An exposed phenylalanine on a strand, with a second phenylalanine and several glycines close by, marks this site on a DNA primase from a termite gut metagenome. The binder is a helical minibinder of 85 residues. All structures and binding effects here are model predictions, so experiments might show something different.

Target: MNIAQAKNIPLADYLQSIGITPCKKQGNNLWYYSPFRTETEASFKVNLVRNQWFDFGMGKGGNMLDFVMEQQGIEDISHALQILSGKVARISPVNSFSFRRQHLRD

Starting binder: DDDDPNATPQQRRVHRQIIRILRRLIRENKMSPRKARKVLRALRRALRRGNTTRVLKAAGAVVEESMSIQEMNRLAARLMRMLAQ

Modelled complex:
């Protein structure tokens, strides 16, 4: 997977696949509780047109690769591409990538 | 407004910075004066509470109209530094 392919993965679809759903929609923006920390006020926004996120609690945003780097605590784009490729390859219709987050909701 | 007796110097700097950006966006027809006033009211409320997240959210309405994500990151970093002083 190259950088262009990774950037074209829709952030909202990726978040859905790991069990993270928006709190509300406002125009072309979806609002979420931050996927990076626990909070009581939604501060994480996805712009559907630009396919970019911004976390107003952290004061930081980016594309799909920046999301993976923040989530995993890494700064290496090649490493983020490898991780993202592995996560996508492990997703099946039944055994979704969301196992890491969703199975705790019971 | 600018006459809040409880405003800190950094709060006043943030307020002036956002006013400058809003004036530019209005001149460029990228924001209506009505929306700019709404942003400023939200900003003043957030500054009084000292909540960095709400200050950044109020400023974010400005950036959604005309800024790249790189510009948003730079603005947010600048505002956070101003508020930490």
């Amino acid at each position: 997977m190259n950088i262009a392919q990774a950037k074209n993965i829709p952030l909202a679809d990726y978040l859905q696949s790991i069990g993270i759903t928006p709190c509300k929609k406002q125009g072309n923006n979806l609002w979420y509780y931050s996927p990076f920390r626990t909070e009581t006020e939604a501060s994480f926004k996805v712009n559907l047109v630009r396919n970019q996120w911004f976390d107003f609690g952290m004061g930081k945003g980016g594309n799909m690769l920046d999301f993976v780097m923040e989530q995993q605590g890494i700064e290496d784009i090649s490493h983020a591409l490898q991780i993202l490729s592995g996560k996508v390859a492990r997703i099946s219709p039944v055994n979704s990538f969301s196992f890491r987050r969703q199975h705790l909701r019971d | 407004d600018d006459d809040d007796p409880n405003a800190t110097p950094q709060q006043r700097r943030v307020h002036r910075q956002i006013i400058r950006i809003l004036r530019r966006l209005i001149r460029e027809n990228k924001m209506s004066p009505r929306k700019a006033r709404k942003v400023l009211r939200a900003l003043r409320r957030a500054l009084r509470r000292g909540n960095t997240t709400r200050v950044l959210k109020a400023a974010g309405a400005v950036v959604e109209e005309s800024m790249s994500i790189q510009e948003m990151n730079r603005l947010a970093a600048r505002l956070m530094r101003m508020l930490a002083q």

At the outset, binder helix 3 lies against the target's Trp31, Glu41 and Phe56, while helix 4 covers target Phe54 and the stretch from Met58 to Gly61. Between these helices, binder Glu64 pairs with target Lys45. Every swap below is in the binder.

In trial 1, change methionine 72 to tyrosine and what you get is a large decline in predicted binding. Met72, on helix 4, rests against target Phe54, whereas the variant has no reliable pose. A rigid ring tipped with a hydroxyl may be harder to fit here than a flexible methionine.

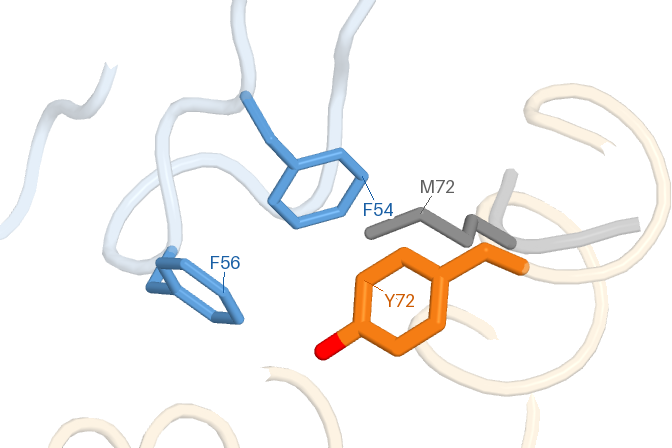
Methionine 72 to tyrosine, with the old side chain gray, the new one orange, and target Phe54 and Phe56 blue. Only one of the repeated predictions is pictured each time, with dashes for its possible hydrogen bonds; the text counts only contacts that most of the models share.

When trial 2 introduces alanine 76 to lysine, modelled binding falls sharply. Ala76 brings helix 4 up against target Gly59, and with lysine the binder cannot be placed with confidence. Such a close approach probably leaves little room for a long, charged side chain.

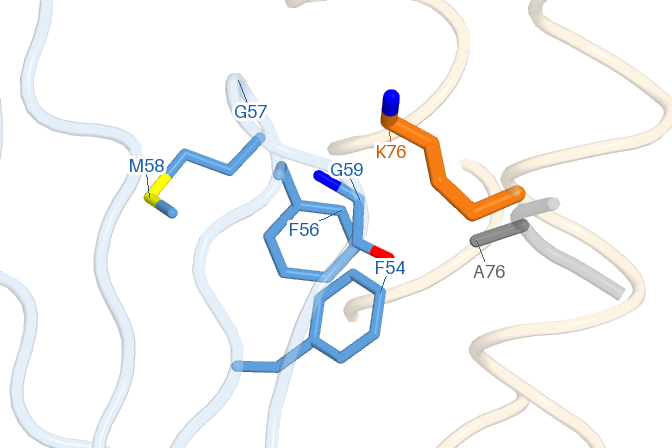
Alanine 76 to lysine, near target Phe54, Phe56 and Gly59.

Status of lysine 57 to glutamate, trial 3: predicted affinity is greatly diminished. Lys57, on helix 3, lies against target Trp31 and Phe56, forms a salt bridge with Glu41 and hydrogen bonds to the backbone of Ala42. No dependable pose remains, plausibly because glutamate cannot donate that bond and would repel Glu41.

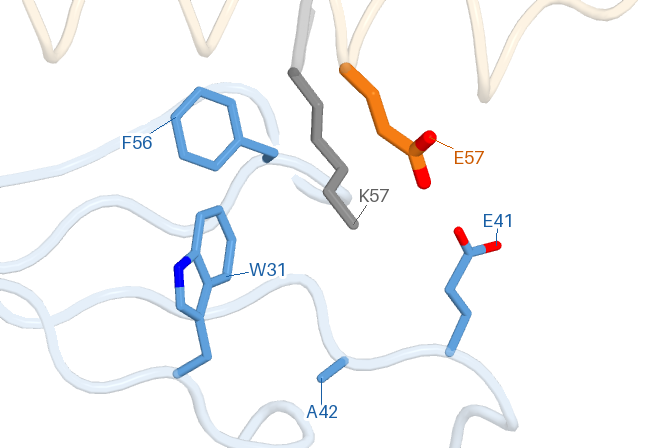
Lysine 57 to glutamate, overlaid on the earlier pose beside target Trp31, Glu41, Ala42 and Phe56.

Combine lysine 57 to phenylalanine with asparagine 73 to tyrosine in trial 4, and you get a steep drop in computed binding. The swaps remove the charge facing target Glu41 and the helix 4 amide that bonds to the backbone of target Gly61. The resulting pose is uncertain, and either swap could be responsible.

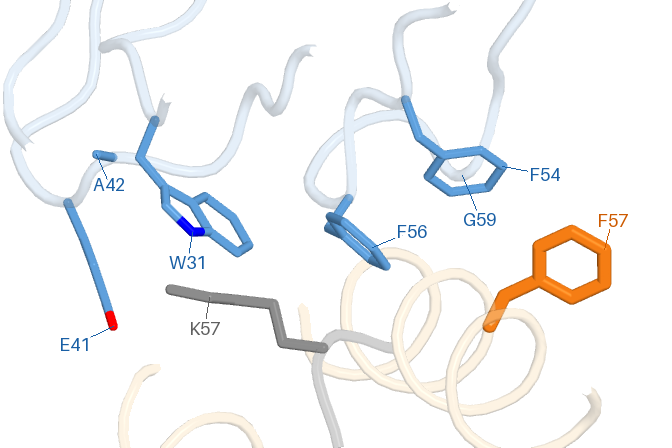
Lysine 57 to phenylalanine, overlaid on the earlier pose near target Trp31, Glu41 and Phe56.

When trial 5 brings in arginine 54 to alanine and leucine 56 to methionine, predicted binding holds about steady. Helix 3 loses Arg54's salt bridge to target Glu41, while Met56 takes over leucine's contact with target Phe56. Binder Thr53 leaves that ring, and binder Lys57 gains contact with target Ser43. The bridge seems dispensable in this pairing, but neither swap is kept.

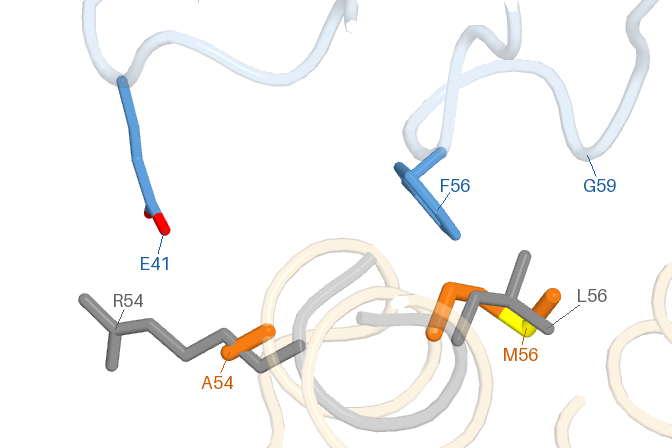
Leucine 56 to methionine and arginine 54 to alanine, with target Glu41, Phe56 and Gly59.

For trial 6, leucine 56 to valine plus isoleucine 69 to leucine, expected affinity is far below the running best. Leu56 touches target Phe56, and Ile69 on helix 4 nestles among target Gln52, Phe54 and Gly61. The variant finds no convincing pose. Both swaps preserve hydrophobicity, which suggests that shape matters at one or both positions.

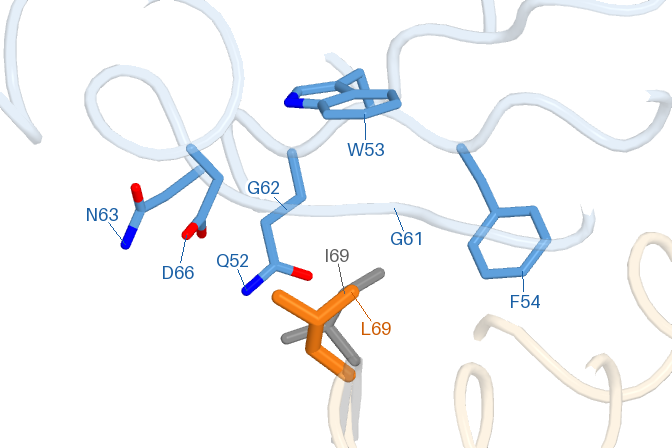
Isoleucine 69 to leucine, among target Gln52, Phe54 and Gly61.

In trial 7, change leucine 22 to valine and you get a large improvement in predicted binding. Neither side chain at this helix 1 position has a lasting contact with the target, so the interface offers no explanation, though the binder's own helices might pack differently. Val22 goes into the running best.

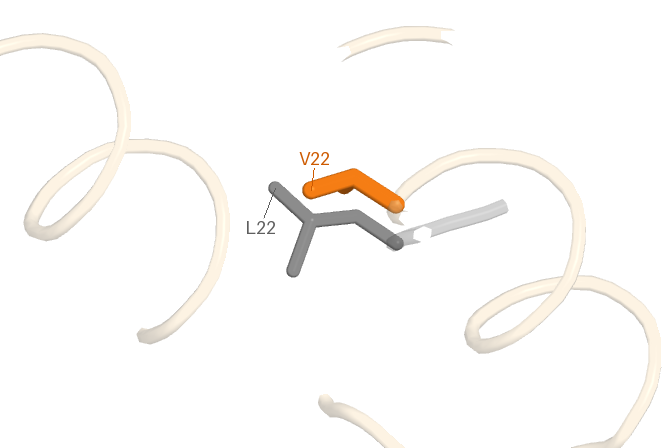
Leucine 22 to valine, with no target residue near enough to draw.

When trial 8 puts arginine 54 to lysine into that design, modelled binding declines. The salt bridge to target Glu41 dwindles to a glancing contact, perhaps because lysine is shorter. That may be only part of the story, since alanine is tolerated alongside Met56 in trial 5.

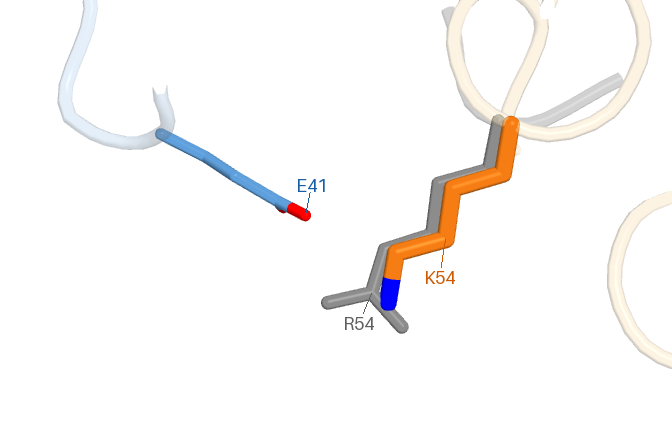
Arginine 54 to lysine, opposite target Glu41.

Status of trial 9, glutamate 64 to serine with asparagine 73 to glycine: predicted affinity is much diminished. In the running best, Glu64 pairs with target Lys45 and bonds through its backbone to target Arg50, while Asn73 bonds to target Gly61. The variant has no trustworthy pose. Serine lacks the charge, and glycine lacks the amide and tends to loosen helices, so both could contribute.

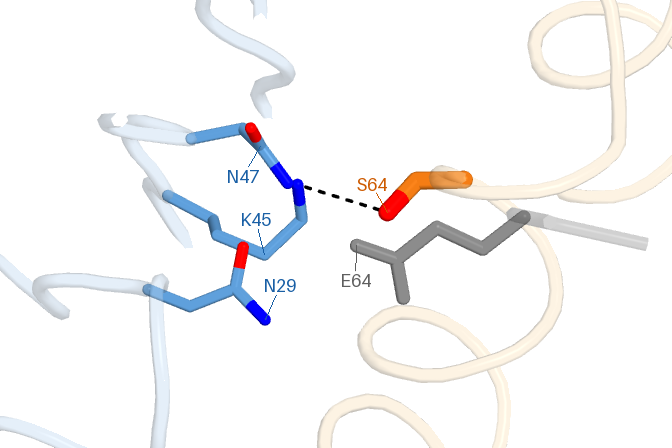
Glutamate 64 to serine, near target Asn29, Lys45 and Asn47.

Introduce glutamate 64 to tyrosine in trial 10 and computed binding declines. Tyrosine keeps the backbone bond to target Arg50 and lies against target Lys45, Asn47 and Phe54, but the salt bridge is gone. The added packing apparently does not repay the lost charge pair.

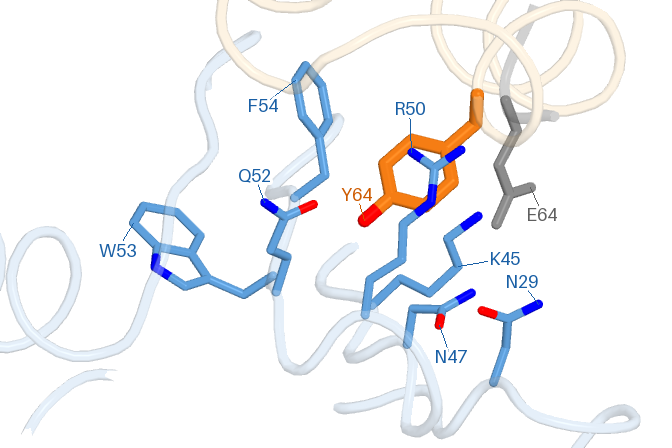
Glutamate 64 to tyrosine, with target Lys45, Asn47, Arg50 and Phe54.

When trial 11 introduces isoleucine 19 to arginine and valine 63 to threonine, predicted binding stays about level. These positions, on helices 1 and 3, make no persistent target contact before or after. The running best is unchanged.

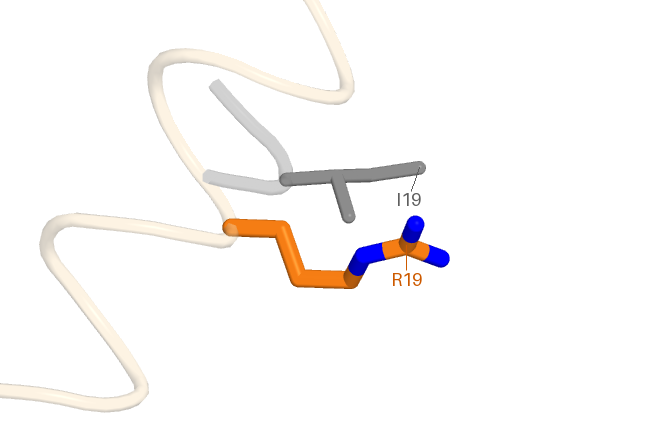
Isoleucine 19 to arginine, with no target residue within drawing range.

For trial 12, arginine 54 to glutamine with alanine 76 to valine, modelled affinity is diminished. Gln54 trades the salt bridge to target Glu41 for a hydrogen bond, and Val76 reaches target Phe54 as well as Gly59. Meanwhile binder Thr53 and Leu56 both come off target Phe56, and Thr53 also leaves target Gly57. The bulkier valine may prop the surfaces apart, but the two swaps cannot be separated.

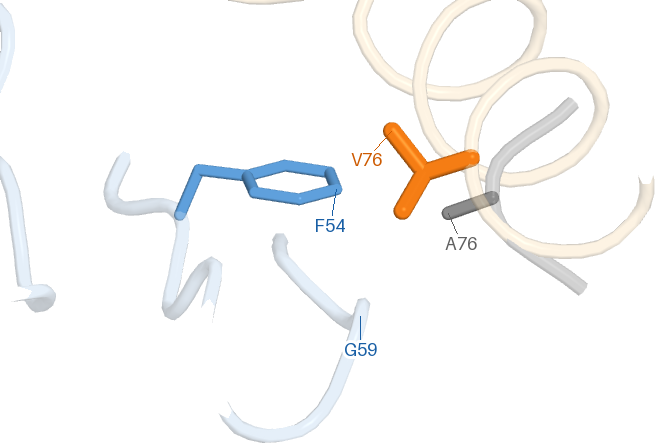
Alanine 76 to valine, beside target Phe54 and Gly59.

Pair glutamine 17 to arginine with glutamate 65 to histidine in trial 13, and you get better predicted binding. Position 17, on helix 1, has no stable target contact, and loop residue 65 only grazes target Arg50 either way. The binder becomes more positive, but its contacts do not account for the gain. Both swaps are carried forward.

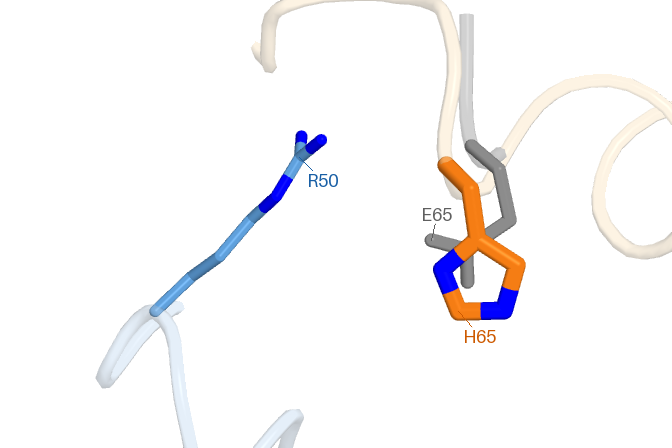
Glutamate 65 to histidine, next to target Arg50.

When trial 14 adds asparagine 51 to aspartate and threonine 52 to arginine, computed binding holds steady. Asp51, in a loop, does not engage the target. Arg52, on helix 3, gains a hydrogen bond to the backbone of target Gly57, and binder Met80 picks up target Gly59. These contacts bring no clear benefit, and the swaps are left behind.

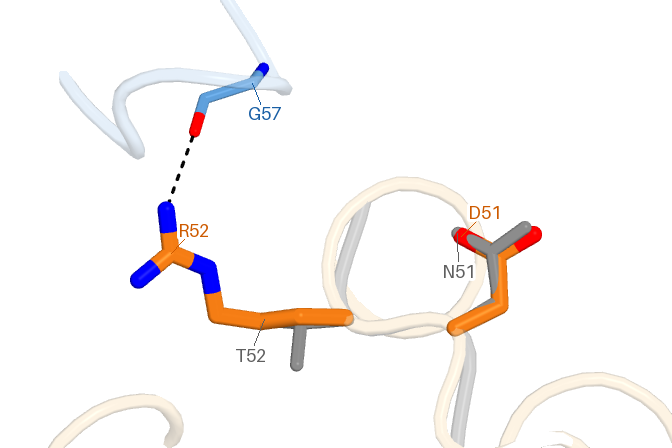
Threonine 52 to arginine and asparagine 51 to aspartate, with target Gly57.

Status of trial 15, histidine 15 to glutamine with threonine 52 to arginine: predicted affinity is roughly retained. The same contacts with target Gly57 and Gly59 appear, while position 15 on helix 1 stays out of the interface. Pinning down a flexible arginine may cost about what its bond earns. Neither swap is adopted.

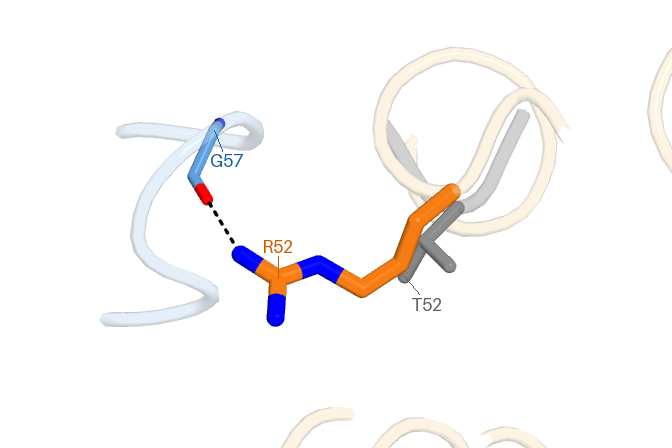
Threonine 52 to arginine, beside target Gly57.

In trial 16, change methionine 72 to phenylalanine and you get a large decline in modelled binding. The ring touches both Phe54 and Phe56 of the target, binder Lys57 gains target Ser43, and the backbone of binder His65 bonds to target Arg50. Nothing in these added contacts explains the loss.

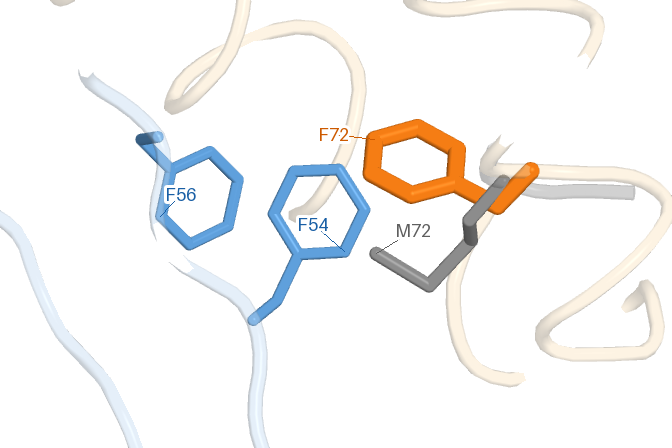
Methionine 72 to phenylalanine, with target Phe54 and Phe56.

When trial 17 introduces lysine 30 to glycine together with methionine 72 to phenylalanine, predicted binding improves, and both join the running best. Phe72 again meets target Phe54 and Phe56, and binder Lys57 again reaches target Ser43. The only sequence difference from trial 16 is Gly30, in a loop with no regular target contact. A more flexible loop may let the helices settle around the ring, though the glycine is never tested alone.

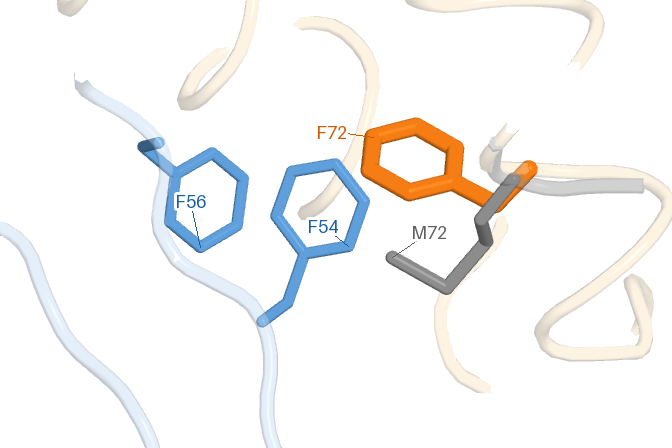
Methionine 72 to phenylalanine in the paired swap, beside target Phe54 and Phe56.

For trial 18, methionine 67 to histidine plus methionine 80 to tryptophan, expected affinity is greatly diminished. Loop residue 67 loses its backbone bond to target Arg50 and now only brushes it. On helix 4, Trp80 meets target Gly57 instead of Met58. Binder Glu64 also loses a hydrogen bond that it makes to target Asn29 in the running best. Either swap could lie behind the decline.

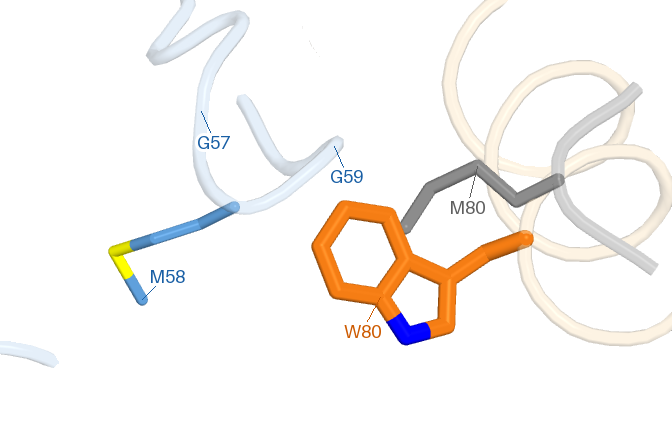
Methionine 80 to tryptophan, near target Gly57, Met58 and Gly59.

Combine lysine 57 to isoleucine with methionine 67 to isoleucine in trial 19, and you get a steep fall in predicted binding. Ile57 still touches target Trp31 and Phe56 but gives up Glu41, Ala42 and Ser43. Ile67 keeps its backbone bond to target Arg50, while binder His65 gains such a bond and Glu64 loses one. The missing lysine amine is the likeliest cause, although it is not isolated here.

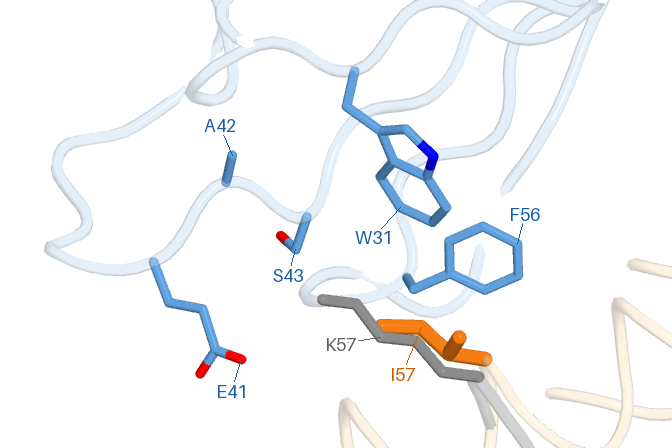
Lysine 57 to isoleucine, with target Trp31, Glu41, Ala42, Ser43 and Phe56.

The overall best is the trial 17 design, predicted to bind far better than the start and with a confidently modelled interface. It carries Arg17, Val22, Gly30, His65 and Phe72.

Final binder: DDDDPNATPQQRRVHRRIIRIVRRLIRENGMSPRKARKVLRALRRALRRGNTTRVLKAAGAVVEHSMSIQEFNRLAARLMRMLAQ

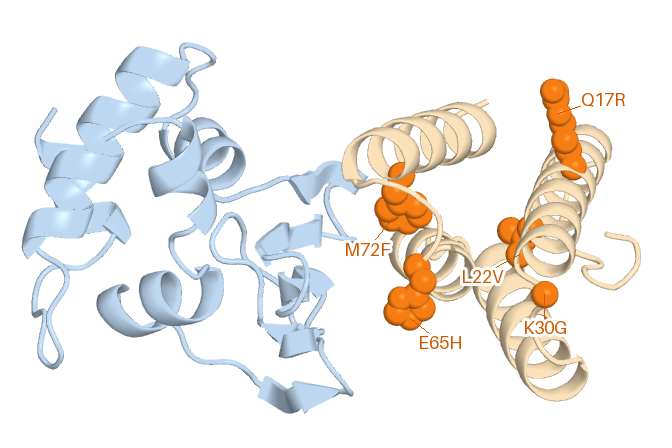
The final complex, with the target pale blue, the binder pale orange and side chains that differ from the start as orange spheres.

The predictions favor a binder that covers target Phe54 and Phe56 with closely fitting hydrophobic side chains, here Leu56, Ile69 and residue 72. Methionine serves at 72, and phenylalanine is favored only alongside Gly30. Along the target's glycine-rich stretch, the favored designs keep a small Ala76, a hydrogen-bonding Asn73 and a flexible Met80, though the evidence for 56, 69, 73 and 80 comes only from paired swaps.

Around that patch, the predictions favor complementary charges: binder Lys57 lying across the target's aromatic rings to reach Glu41, arginine over lysine at binder position 54, and binder Glu64 facing target Lys45. They disfavor removing or reversing the charge at 57, trading the salt bridge at 64 for packing, and placing tyrosine at 72 or lysine at 76. Extra contacts alone are a poor guide, and positions outside the interface, such as 22 and 30, deserve attention too.